Substitutions in a nanobody against an OmpA-like domain

The target, an OmpA-like domain-containing protein from Epilithonimonas hispanica: MEETTCGKPINLKNIHYDLDKYFIREDAKAELNKMVQFMKDNPNVKVELSSHTDSRASDDYNKILSQNRANAAVDYLVSKGIDKARLKPVGYGETQLLNKCSNDVNCNEQQHQINRRTEMKVICP

The starting nanobody (VHH): QVQLVESGGGLVQPGRSLRLSCAASGYISSSDVMAWYRQAPGKQRELVASILDGYEAVYADSVKGRFTISRDNGKNTVYLQMNSLKPEDTAVYYCNVFLKDYWGQGTQVTVSS

Co-folded model of the target and the binder:
């Protein structure tokens, strides 16, 4: 019987979003299904879903969009039988970019796509 | 194929309250995010608040603590309770399904002495 999982890495990728979208893309569902199975196998685990935008809109818009991205990811996991109390959706807007593509930098669409993401992290008790 | 009708606007003095309603015709899923927007003269339309059933509402910083979005799926209606109104809240207010293009005529809110 495997007990864990605090402090043990899980091999899950960030999920990504199209520009100005919060719906869960088909490629993201495969990754979220891995999280579903992980959480079913480890019933004491809680997960934070941290969602982000690229830098190309107002702070208020990006805060609202990112929170709804996180909420949509939680809603997907709940639809697969995960207890909502084990999930914490947090929107960060554009405040945690992974690259140099802030408002003053000329980046291409591929560089902006890197930032349109939700990160999934285990919360240790 | 959703039609949205906003109501409840008016002329009020600063510090007063208004409650806006948004009646929907057509299907809106409980999984849809509903939102309020506003547009002041000469300004771009801006997002004010959003709500998804089962989740905490999210607000623009300029209205947080003063405005409350709520939703009644039984009446197919979304509300915006606006307290402590300021002249800078003067705008036409619109509701919509978040990121959809079902814009109605909106309802005018004017906050003036």

The site was a largely helical surface running from target D60 to K84, flanked by the D20–Y22 loop and strand residue P89. The binder met it with all three CDRs and some framework. Numbering is sequential along each chain and follows no antibody scheme. All structures and binding effects here were computed, and none was measured.

In the first trial, S50Q was predicted to diminish binding sharply. Binder S50, in CDR2, had hydrogen-bonded to target N68, whereas the variant had no reliable pose. Glutamine can also form hydrogen bonds, but was probably too long for this gap.

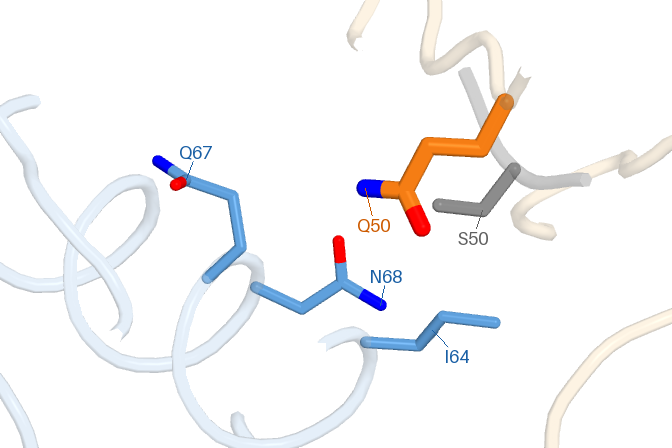
S50Q near target I64, Q67 and N68, with the old side chain gray, the new one orange and target residues blue. Each close-up shows one of several predicted models, with close polar atoms joined by dashes; only those that persist from model to model count as bonds in the text.

S50A was expected to be a much weaker binder than the starting design, and could not be placed with confidence. Alanine removes only the hydroxyl, which suggested that the bond to target N68 mattered.

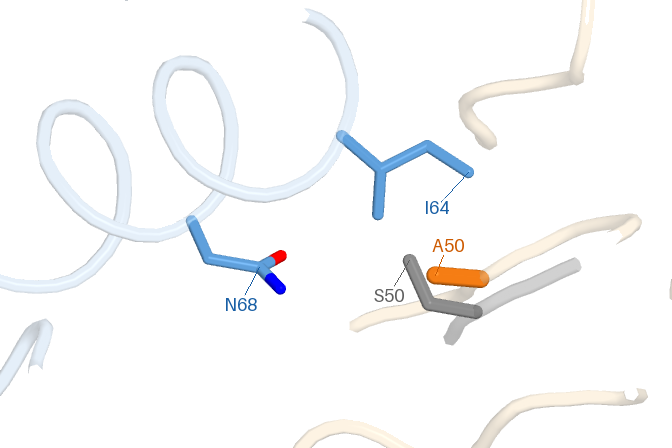
S50A beside target I64 and N68.

Y55N/Y59E, both in CDR2, was predicted to diminish binding greatly. Binder Y55 had packed against target N71, V74, D75, K84 and P89 and hydrogen-bonded to D75 at both side chain and backbone. Binder Y59 had bonded to target K63 through its backbone. No convincing complex emerged. Losing the Y55 ring was a plausible cause, though the substitutions were not separated.

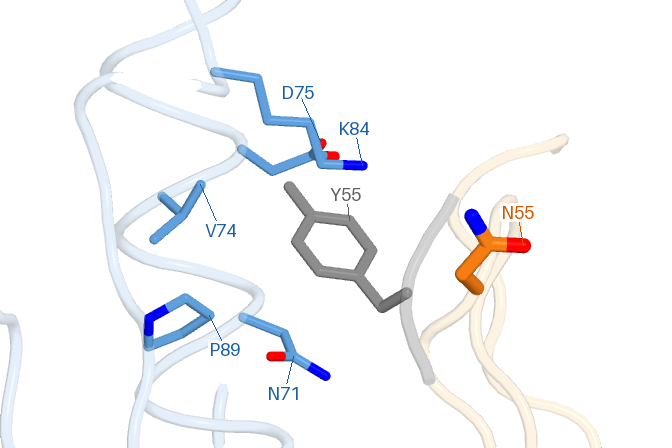
Y55N laid onto the earlier pose, with target N71, V74, D75, K84 and P89.

With V33Q, the nanobody was expected to be a far weaker binder. This CDR1 valine had rested against target Y22 and N68. The longer, polar glutamine gave no dependable pose, perhaps because it crowded a spot suited to a compact side chain.

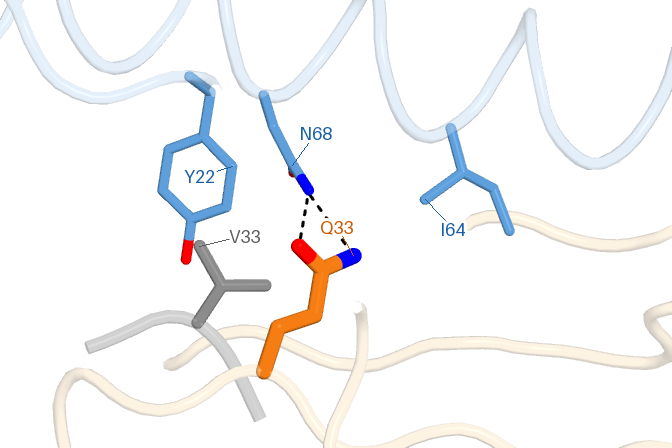
V33Q among target Y22, I64 and N68.

For S31H/Y55D, the prediction was a large drop in binding, with the pose left uncertain. Binder S31, in CDR1, had only grazed target D75. Aspartate at 55 removed the ring and would have brought a negative charge near that same acid, making it the likelier culprit of the two.

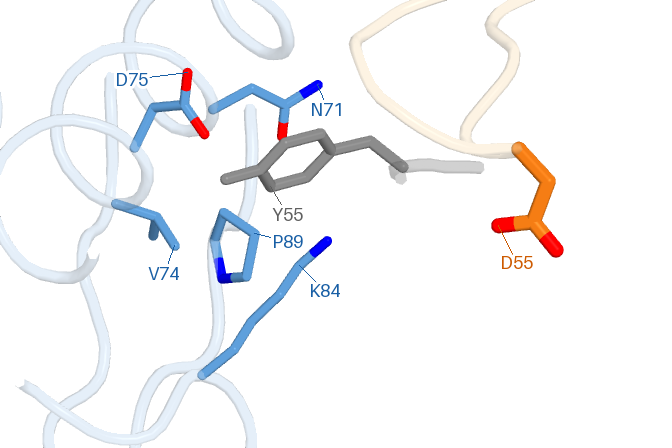
Y55D laid onto the earlier pose, with target N71, V74, D75, K84 and P89.

Y55L/F98W was expected to bind far more weakly. Binder F98, in CDR3, had nestled among target Y22, Y61, I64 and L65, a hydrophobic patch that tryptophan might overfill. Leucine at 55 could not supply tyrosine's side-chain hydrogen bonding. Either could have accounted for the lack of a credible pose.

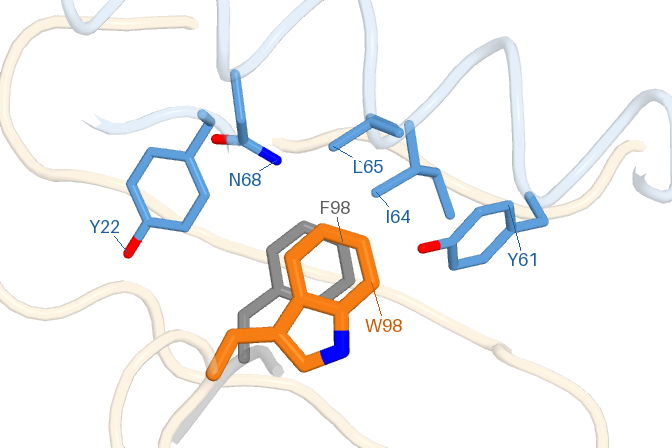
F98W laid onto the earlier pose, with target Y22, Y61, I64, L65 and N68.

L52I was predicted to diminish binding steeply. The CDR2 leucine had leaned on target N71, and its isomer yielded no trustworthy complex. That modest contact hardly explained so large an effect, though branching next to the backbone may have fitted poorly.

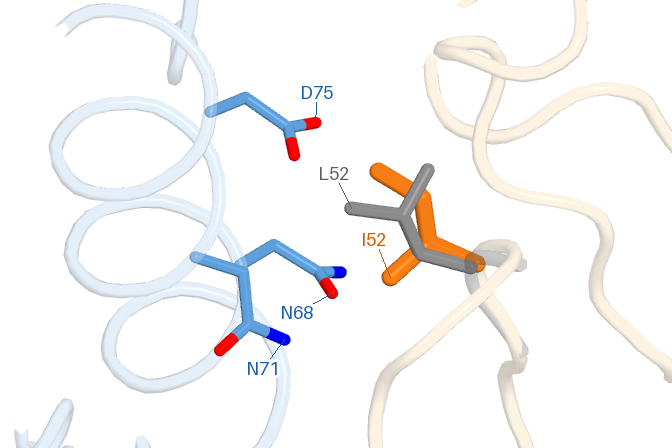
L52I near target N68, N71 and D75.

V33P/F98P was expected to be a much weaker binder, and had no settled pose. Binder V33 and F98 had both packed against target Y22. The prolines removed the aromatic ring from the hydrophobic patch and may also have distorted CDR1 and CDR3.

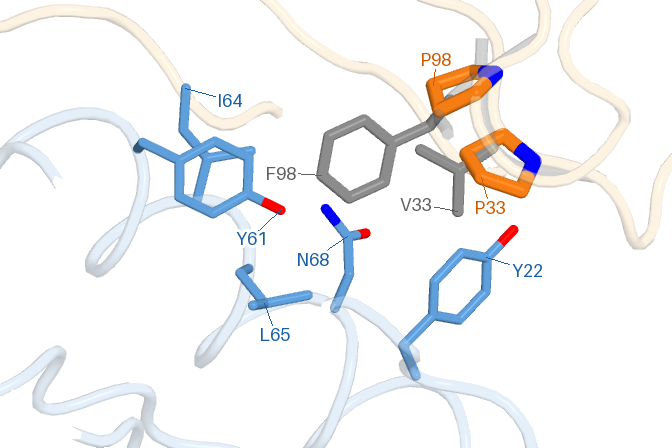
F98P and V33P laid onto the earlier pose, with target Y22, Y61, I64, L65 and N68.

S50T was predicted to boost binding and became the running best. Threonine kept the hydrogen bond to target N68 and added packing against I64, although binder Y55 lost touch with target P89. Set beside alanine and glutamine, this suggested that the position needed a short hydroxyl side chain and had room for an extra methyl.

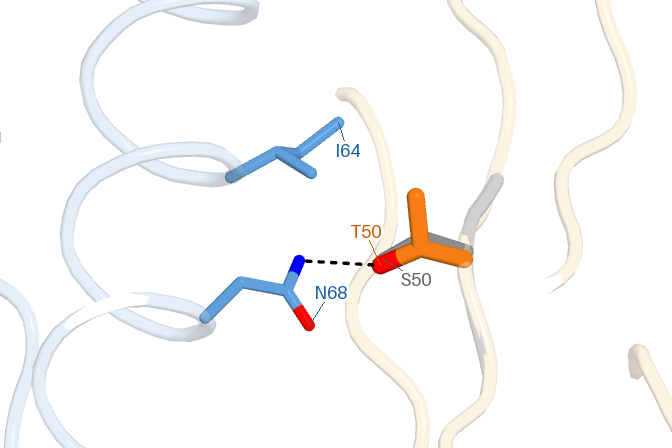
S50T beside target I64 and N68.

On the S50T background, Y59W/L99Y was predicted to diminish binding severely. Binder Y59 now only brushed target I64, while L99, in CDR3, lay against target Y22 and Y61. Both replacements added bulk, and either might have caused crowding that would explain the unreliable pose.

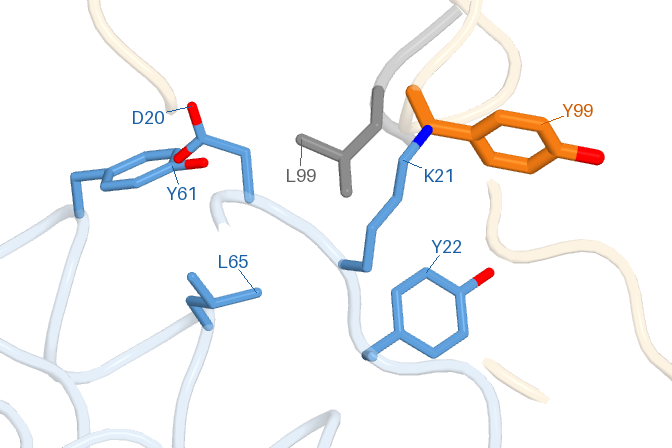
L99Y laid onto the earlier pose, with target D20, K21, Y22, Y61 and L65.

L99G was expected to bind about as well as the running best, and was not kept. Glycine gave up the packing against target Y22 and Y61 but made a backbone hydrogen bond to K21. The leucine side chain thus seemed dispensable, its loss perhaps offset by the new bond.

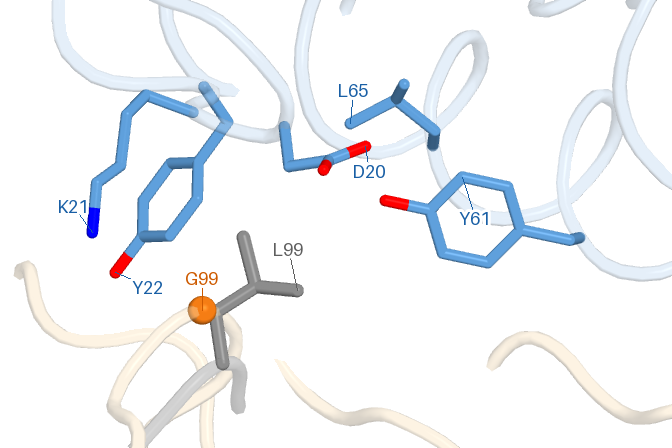
L99G near target D20, K21, Y22, Y61 and L65.

Y55D alone was expected to make a far weaker binder. Without tyrosine's packing on target N71, V74, D75 and K84 or its hydrogen bonding to D75, no firm pose remained. This substitution was therefore damaging even without S31H, probably through both lost surface and repulsion from D75.

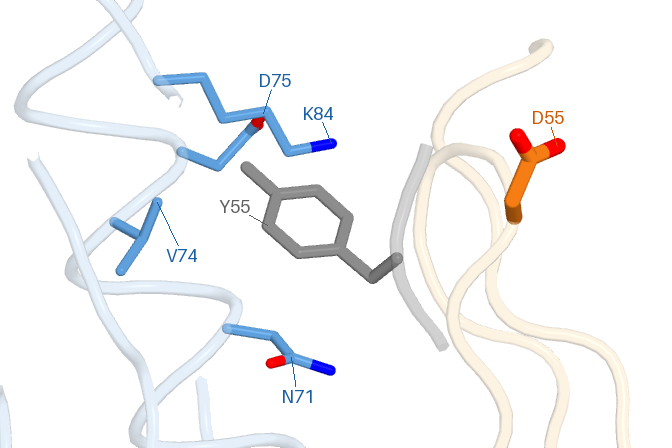
Y55D laid onto the earlier pose, with target N71, V74, D75 and K84.

G54R, in CDR2, left predicted binding essentially unchanged and was set aside. Arginine retained glycine's backbone hydrogen bond to target K84, an interaction that needs no particular side chain. Elsewhere, binder V33 gained a backbone bond to target Y22, and binder L52 and Y55 gained packing on target N71 and P89 respectively, while binder L99 left target Y22. These shifts brought no net benefit.

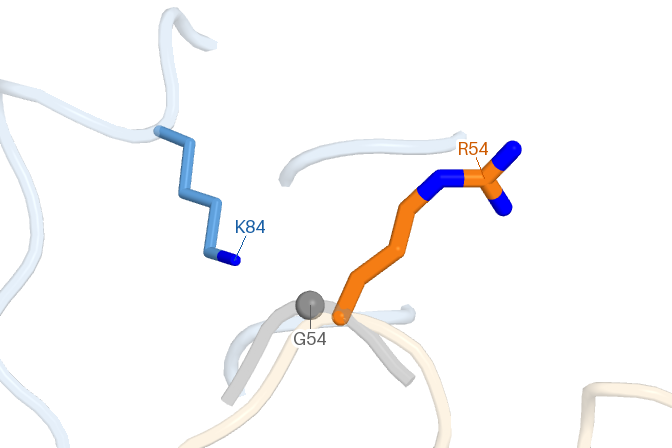
G54R beside target K84.

T50I/Y55E was predicted to diminish binding drastically, and the complex could not be modelled with any assurance. Isoleucine lacks the hydroxyl with which binder T50 had bonded to target N68, while glutamate replaced the Y55 ring with an acid close to target D75. Each echoed an earlier loss, so neither could be singled out.

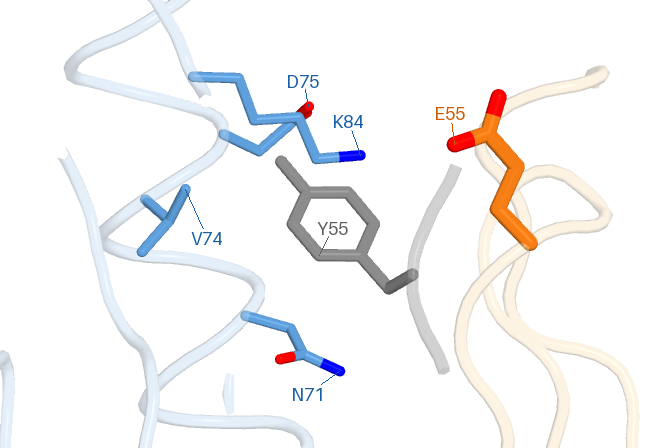
Y55E laid onto the earlier pose, with target N71, V74, D75 and K84.

V58I was predicted to have little effect on binding, so valine stayed. Both side chains packed from CDR2 against target I64 and Q67, and the extra carbon found no new partner.

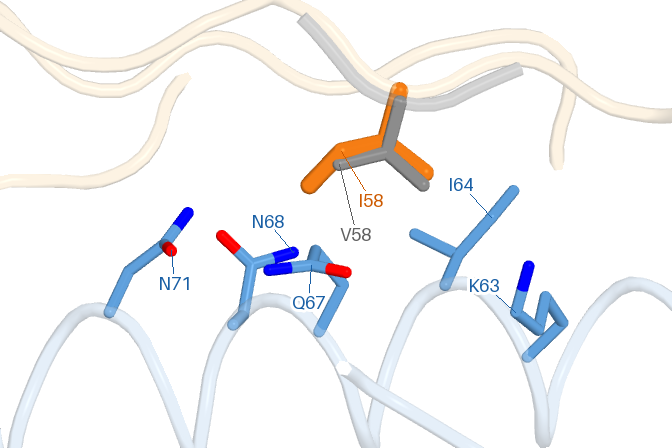
V58I among target K63, I64, Q67, N68 and N71.

L52F was expected to be a stronger binder, and joined S50T in the running best. On this background, binder L52 had made only glancing contact with target N71, whereas phenylalanine packed against N71, A72 and D75. The flat ring probably covered helix surface that leucine could not reach. Like leucine, and unlike isoleucine, it is unbranched at the first side-chain carbon.

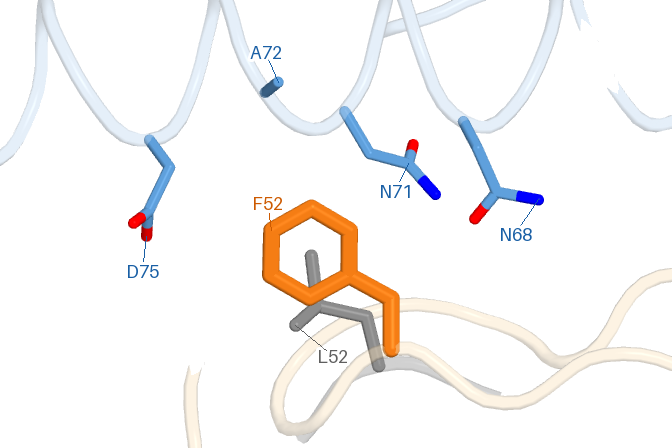
L52F near target N68, N71, A72 and D75.

D53N/L99S was predicted to boost binding further, and both substitutions were carried forward. Binder position 53, in CDR2, had no lasting contact with the target as either aspartate or asparagine. Binder L99 had packed against target K21, Y22 and Y61. Serine kept the K21 packing, bonded to K21 through its own backbone as glycine had, and added a hydrogen bond to the backbone of target D20, while binder F98 lost a contact with target N68. A small polar residue seemed to suit the exposed backbone of this loop, but removing the charge at 53 may also have helped, and the two were never tried apart.

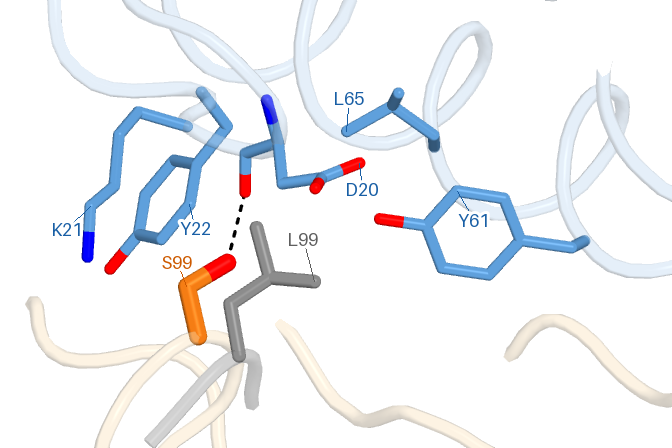
L99S near target D20, K21, Y22, Y61 and L65.

Y55W was expected to be a weaker binder than the running best, so tyrosine remained. Tryptophan still packed against target N71, V74, D75, K84 and P89 and hydrogen-bonded to the D75 side chain, but it lost the bond to the D75 backbone. This milder setback suggested that a large ring could hold the pose, while tyrosine's hydroxyl gave the better polar fit.

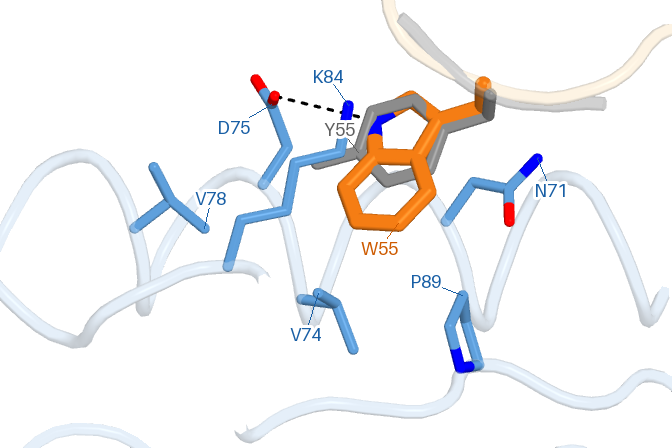
Y55W among target N71, V74, D75, V78, K84 and P89.

The best design overall carried S50T/L52F/D53N/L99S. It was expected to be a much stronger binder than the start, and its interface was modelled with confidence.

The final sequence: QVQLVESGGGLVQPGRSLRLSCAASGYISSSDVMAWYRQAPGKQRELVATIFNGYEAVYADSVKGRFTISRDNGKNTVYLQMNSLKPEDTAVYYCNVFSKDYWGQGTQVTVSS

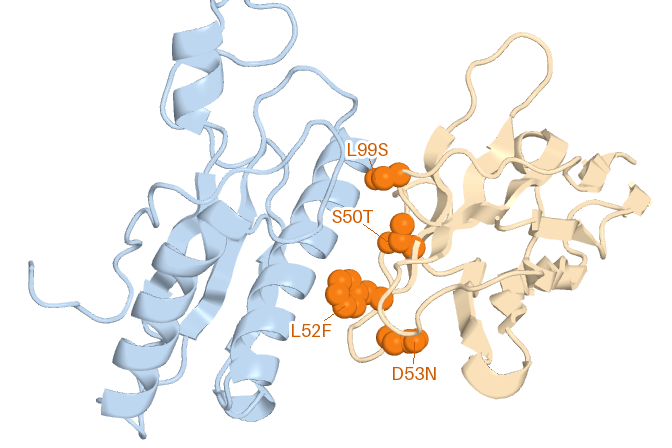
The whole final complex, with the target pale blue, the binder pale orange and the side chains that differ from the start as orange spheres.

The predictions favored an interface centered on CDR2. Binder position 50 needed a short hydroxyl side chain for target N68, ideally threonine, which also reached I64. Position 52 did best with phenylalanine, lying against target Y22, N71, A72 and D75, and position 55 with tyrosine, combining broad packing with hydrogen bonds to D75. Positions 54 and 58 tolerated the replacements tried.

Outside CDR2, the favored design kept a compact valine at binder position 33 against target Y22 and N68, and phenylalanine at 98 against target Y22, Y61 and L65, although F98 was never varied alone. A small residue sufficed at 99, with serine bonding to the target D20–K21 loop. The predictions argued against lengthening the side chain at 50 or removing its hydroxyl, against glutamine at 33 and isoleucine at 52, and above all against giving up the tyrosine at 55, especially for an acid beside target D75.